Engineer: What is the target?

Analyst: A BON domain-containing protein from unclassified Planctomycetaceae, possibly just one domain of it. The binder is a nanobody.

Engineer: Here are the sequences, with residues numbered sequentially along each chain rather than by an antibody scheme.

Target: MHQTTWPIERKVSSIPHRGTGPLFSSAEELAEQIKSKIKRVTQGRVRNLDVFLTGTHVVIEGFCSSFHPFQLAQHAAMEATDDLMVDNQIDVGLS

Starting nanobody: QVQLVESGGGLVQAGGSLRLSCTASGYTSGINLMAWYRQAPGKERELVAAIRRNGRTYYADSVKGRFTISRDNTKNTVSLQMDSLKPEDTAVYYCNARVYEYDDDDSDKFWGQGTQVTVSS

Backbone model:
Amino acid sequence: MHQTTWPIERKVSSIPHRGTGPLFSSAEELAEQIKSKIKRVTQGRVRNLDVFLTGTHVVIEGFCSSFHPFQLAQHAAMEATDDLMVDNQIDVGLS
Amino acid sequence: QVQLVESGGGLVQAGGSLRLSCTASGYTSGINLMAWYRQAPGKERELVAAIRRNGRTYYADSVKGRFTISRDNTKNTVSLQMDSLKPEDTAVYYCNARVYEYDDDDSDKFWGQGTQVTVSS
């Protein structure tokens, strides 16, 4: 069952809705879910955290001052998907 | 805030080449990552290629070896060289910039209006 996640439901007035495809992708939605999980488990210790999918990999970017948040981010991403490789590009020690 | 303007789209025969360009303006010093996404009719938008400020690149498997992303930080321009084009590369291509200094909650993402690429067989 697909759940539709269109922007906030609004009445269409003088601006037509172009319904030729989703305005966002399931990959982008999954990336945001993984980012949220990483933010929770690392307690915000990864600065400039960003997550995106290449189709085969989950790429994690950011900066942190120790290896523990790096490891937490790795595990969180691995738990969130079984089908994708995790490419953890968080820079450790750049402060 | 960042504004993005794409160019370089068009109609090309299969096996041909195109070069897309995207120029950023506004708060460009905060841009960490620039990327190209694409969306074909009836399909979800997908990442094509991305490049960090430090030059590290990422590619979708479907375009590796055919597409090359490059970045000129002095002109705040990202380019996508597309070689050996196939009909399945037909899509609207969107420039994307990600900024690391504006948001504690989520990445700040800025999008261009898109440029059409059509590859005929």

Where is the site?

Analyst: It spans target strands carrying D50, F52 and E61, a loop with N48 and L49, and a helix with E28, E32, K35 and K39. All structures and binding effects here are computed estimates that experiments would need to confirm.

Engineer: Take the starting nanobody as the template, meaning the best design so far. How does A50->S + D105->G affect the favourability of binding?

Analyst: Predicted favourability falls sharply, and no reliable pose emerges. In the template, CDR2's A50 rests against target F52, while CDR3's D105 only grazes target K39. A polar serine may suit the aromatic ring poorly, but neither edit is isolated.

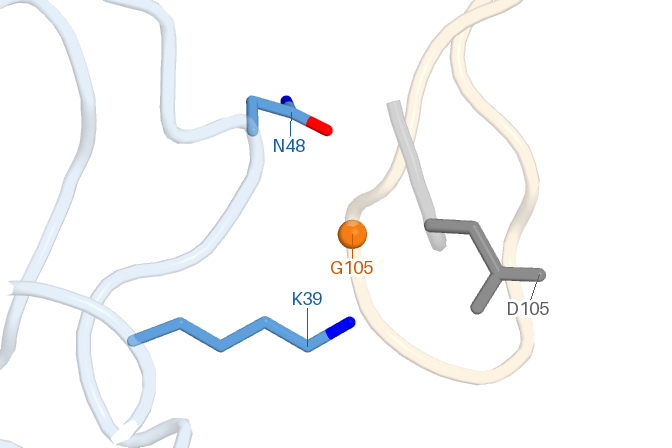
D105->G near target K39 and N48, with the old side chain gray, the new one orange and target residues blue. Each close-up shows one of several predicted models, with close polar atoms joined by dashes; the text counts only contacts that most of the models share.

Engineer: Is Y58->F + Y100->V an upgrade or a downgrade?

Analyst: A large predicted downgrade. In CDR2, phenylalanine still lies against target F52, V59, E61 and Q89, but lacks the hydroxyl that hydrogen-bonds to E61. In CDR3, valine still touches target N48. The lost bond could matter, as could the smaller side chain at 100.

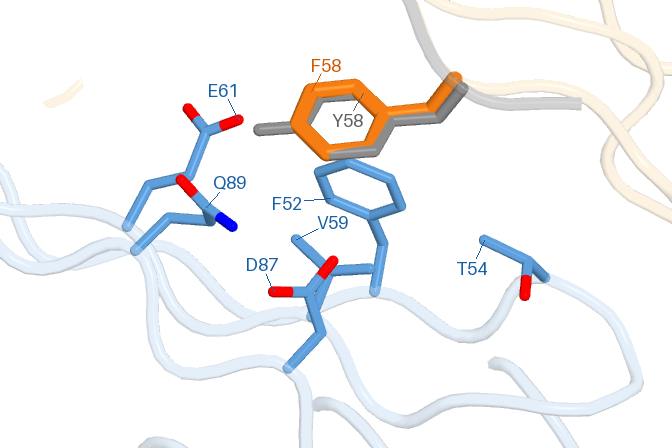
Y58->F among target F52, V59, E61 and Q89.

Engineer: Should Y100->R be considered a gain-of-binding variant?

Analyst: No, it is predicted to lose binding. Arginine keeps the contact with target N48, but binder Y58 stops nestling against target E61. A flat ring may support this arrangement better than a flexible, charged chain.

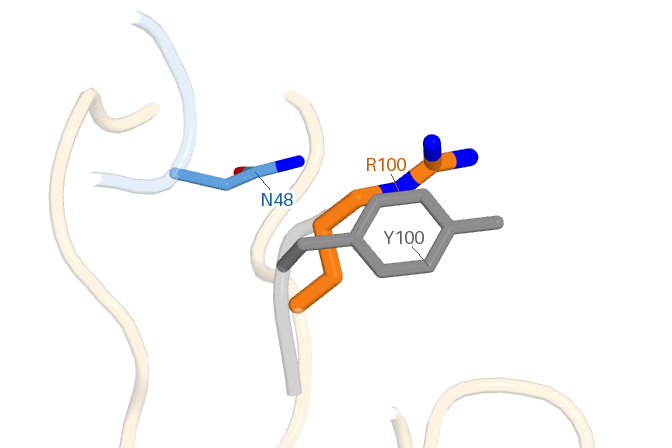
Y100->R beside target N48.

Engineer: Does D108->L make the binder less effective?

Analyst: No, it is about equally effective in the model. Neither side chain at this CDR3 position holds a steady target contact. A backbone hydrogen bond appears between binder D104 and target N48 without evident benefit, so the template stays.

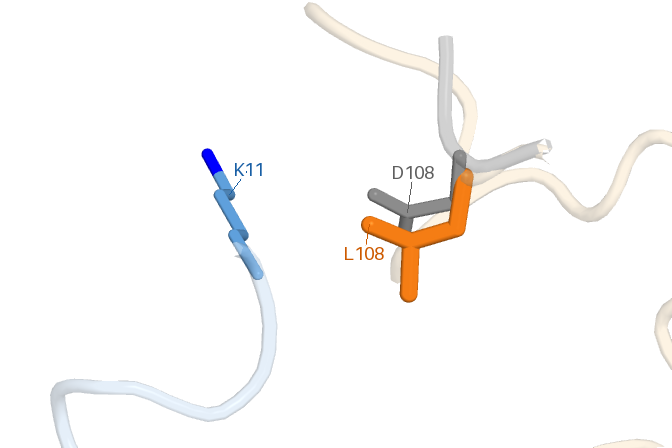
D108->L with target K11, the old binder overlaid on the new pose.

Engineer: So if I introduce L33->V + D104->G + S107->P, does binding go down?

Analyst: No, predicted binding holds roughly steady. G104 bonds backbone to backbone with target N48, and proline trades serine's hydrogen bond to target K35 for close contact with N48 and D50. In CDR1, however, the shorter valine gives up leucine's contact with target F52. Polar contacts also reshuffle, with binder Y58 losing its bond to target E61 and binder N32 gaining one. Gains and losses may cancel, and the edits are not kept.

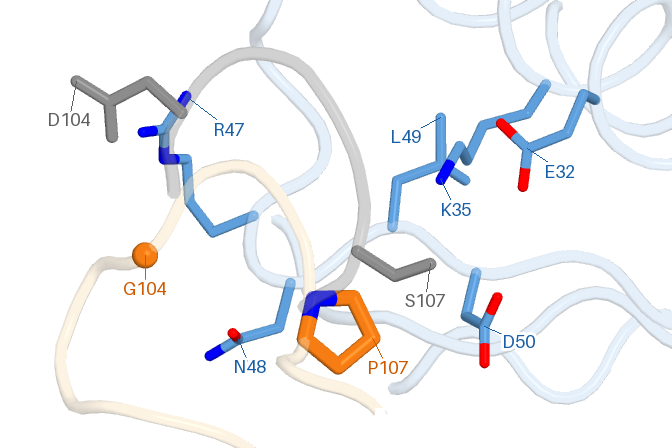
S107->P and D104->G near target K35, N48, L49 and D50.

Engineer: What does D104->G + D105->G + S107->T do to the favourability of binding?

Analyst: It goes up in the prediction, with a shifted pose. Position 104, previously without a steady contact, forms the backbone bond to target N48. G105 brushes target L49, and T107 bonds to the L49 backbone, replacing serine's bond to K35. Flexible glycines may help CDR3 settle along this loop, though credit belongs to the set. This becomes the template.

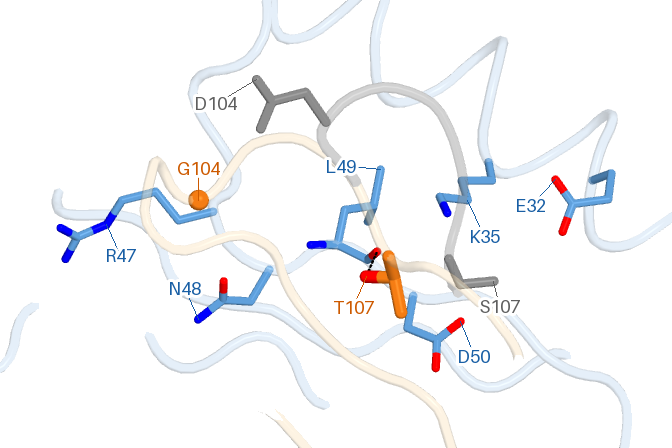
S107->T and D104->G near target K35, N48 and L49.

Engineer: Upgrade or downgrade for E101->Q + T107->P?

Analyst: A predicted upgrade, and the pose moves again. Where E101 only skimmed target N48, Q101 forms a backbone hydrogen bond to it. Proline gives up the bond to target L49 and sits against N48 and D50, while binder D106 now leans on target K35. A stiffer loop and the removed charge could each help. Both edits carry forward.

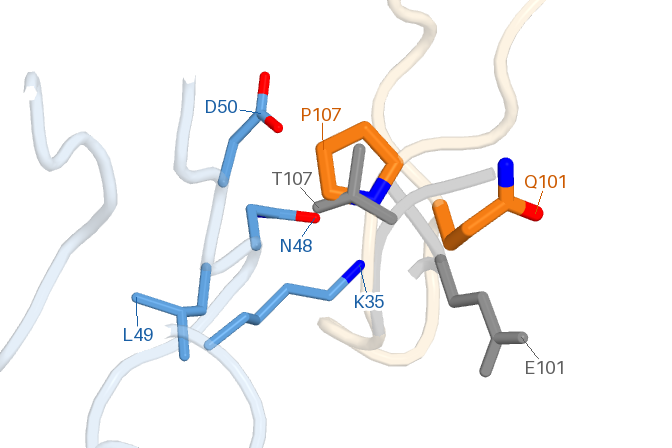
T107->P and E101->Q near target N48, L49 and D50.

Engineer: Does L33->G + D106->T count as a gain-of-binding variant?

Analyst: No, the predicted loss is large, with no dependable pose. Glycine removes the side chain that covers target F52, and threonine cannot make D106's salt bridges to target K35 and K39. Either could be responsible.

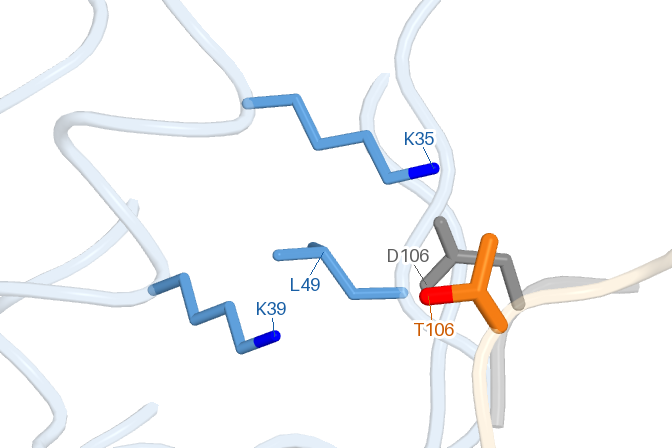
D106->T near target K35, K39 and L49.

Engineer: Does L33->Y alone render the binder less effective?

Analyst: Yes, far less effective in the model. Tyrosine still meets target F52, but the pose shifts. Binder R52 loses its salt bridge to target D91, binder Y58 and D61 shed contacts, and binder K109 comes near the like-charged target K35. New framework contacts with target P22 apparently cannot compensate. The ring is probably too bulky here.

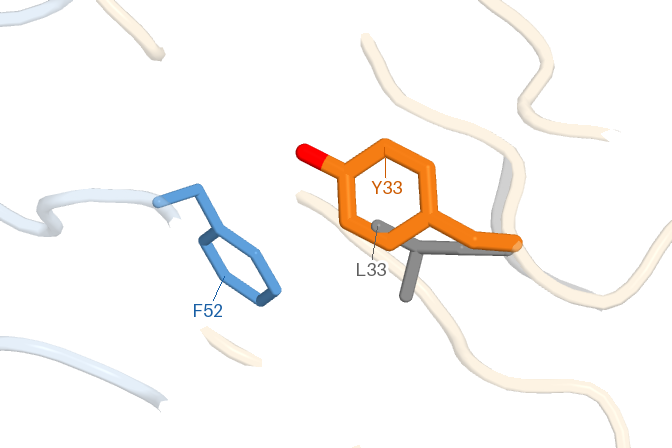
L33->Y beside target F52, the old binder overlaid on the new pose.

Engineer: If I introduce D106->Y, does binding go down?

Analyst: Yes, predicted binding drops steeply, and the binder finds no convincing placement. Aspartate pairs with target K35 and K39 on the helix. A large neutral ring forfeits that charge pairing and may also crowd them.

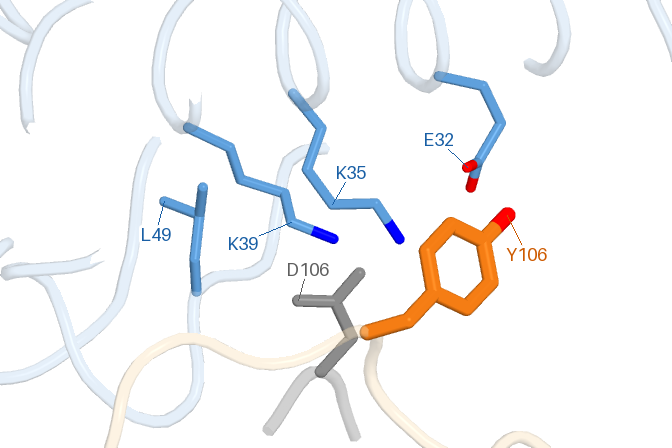
D106->Y near target E32, K35, K39 and L49, the variant overlaid on the template's pose.

Engineer: How is the favourability of binding affected by R52->H?

Analyst: It is predicted to rise. In CDR2, arginine forms salt bridges with target E61 and D91, whereas histidine only just reaches E61. The contacts do not explain the gain. H52 joins the template.

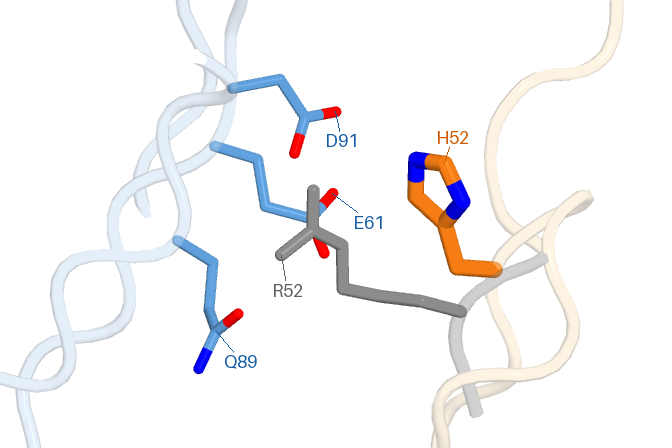
R52->H near target E61, Q89 and D91.

Engineer: Is neighbouring R56->L an upgrade or a downgrade?

Analyst: A severe downgrade, as modelled. In this template, R56 forms a salt bridge with target E61 and a hydrogen bond with Q89. Leucine still touches Q89 but makes neither bond. With R52 already replaced, this acidic patch probably depends on R56 for a positive partner.

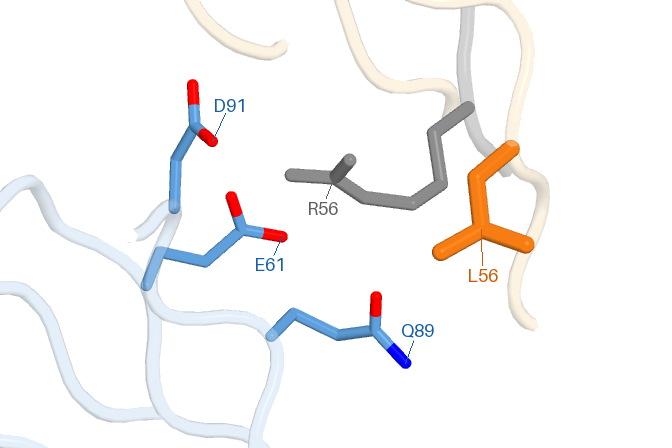
R56->L near target E61, Q89 and D91.

Engineer: Is Y58->F + D106->S a gain-of-binding variant?

Analyst: No, it loses predicted binding. F58 keeps target F52 and V59 but lets go of E61. S106 still touches target K35 and bonds to the L49 backbone, but the salt bridges are gone. The pose shifts, and binder N32 picks up a bond to E61. The new hydrogen bonds may soften the loss.

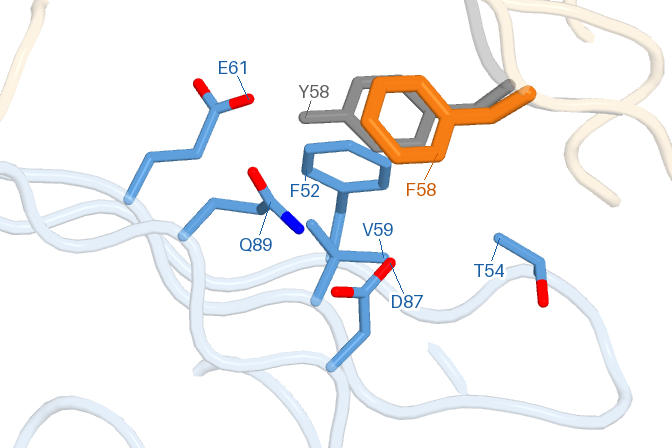
Y58->F near target F52, V59 and E61.

Engineer: Does D106->L leave the binder less effective?

Analyst: Yes, it is expected to be much less effective. Leucine lies against target K35, K39 and L49, yet cannot pair with the lysines' charges. Binder Q101 and P107 also lose their contacts with target N48. Filling the space seems a poor substitute for the negative charge.

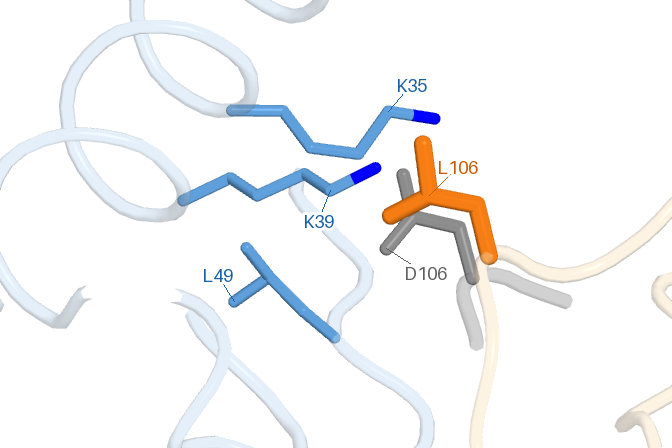
D106->L among target K35, K39 and L49.

Engineer: And if I introduce G104->K + G105->R, does binding go down?

Analyst: Yes, it falls heavily in the prediction, leaving no trustworthy pose. Both glycines lie by target N48, with G104 bonded to its backbone. Long positive side chains may disturb that close approach or be repelled by target K39 and R40.

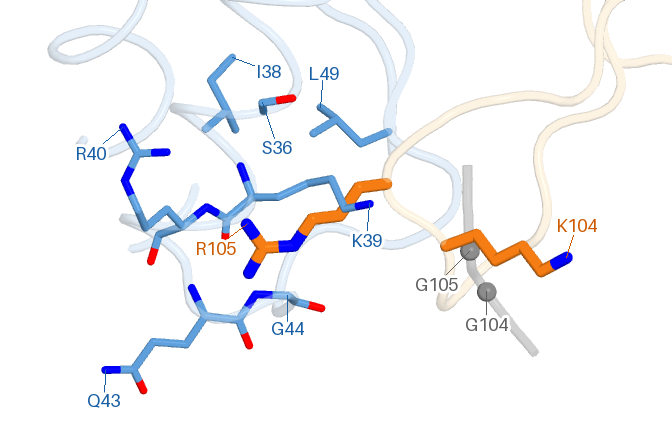
G104->K and G105->R near target K39, R40 and L49, the variant overlaid on the template's pose.

Engineer: How does L33->F + Y58->F + G104->S affect the favourability of binding?

Analyst: Computed favourability goes down a long way. F33 still touches target F52, but F58 loses target E61 and S104 loses the backbone bond to N48. In the shifted pose, binder Q101 also releases N48, and binder D106 no longer rests against target K39. No single edit can be blamed.

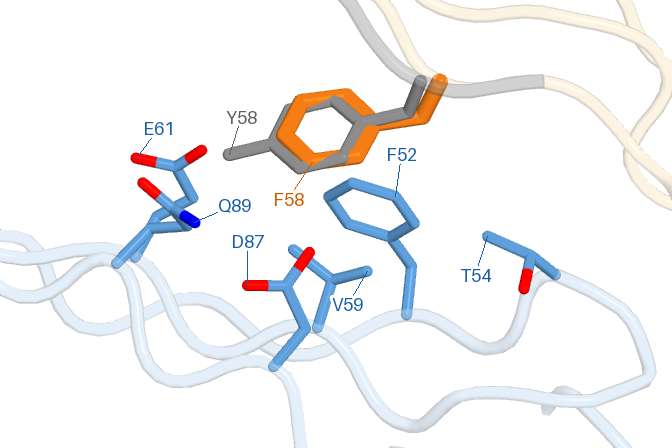
Y58->F near target F52, V59, E61 and Q89.

Engineer: Which design is best overall?

Analyst: The one carrying R52->H + E101->Q + D104->G + D105->G + S107->P. Its predicted binding is far better than the start's, and its interface is modelled with confidence.

Final nanobody: QVQLVESGGGLVQAGGSLRLSCTASGYTSGINLMAWYRQAPGKERELVAAIHRNGRTYYADSVKGRFTISRDNTKNTVSLQMDSLKPEDTAVYYCNARVYQYDGGDPDKFWGQGTQVTVSS

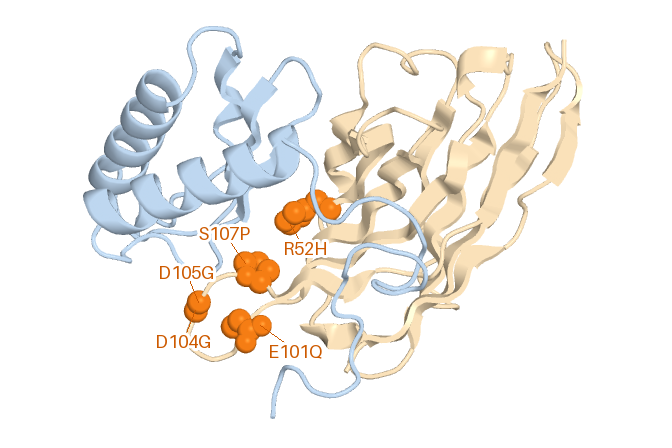
The final complex, with the target pale blue, the binder pale orange and side chains that differ from the start as orange spheres.

Engineer: What does this target want from a binder?

Analyst: The predictions favor covering target F52 with binder L33, L47, Y58 and R98, with leucine rather than a bulky ring at 33. At target E61 they favor arginine at 56 and tyrosine at 58, although the tyrosine's hydroxyl is never tested alone. Histidine is preferred over arginine at 52.

Along the target's N48 loop, they favor binder Y100, Q101, glycines at 104 and 105, and P107, mostly supported as combinations. Binder D106 supplies the negative charge for target K35 and K39, and every variant replacing it fares worse. Binder R45, R98 and K109 pair with target E28, D50 and E32, and binder E44 bonds to target S26, though none of these is varied.

The changes to avoid are neutralising 56 or 106, putting arginine at 100, and replacing the glycine pair with long positive side chains.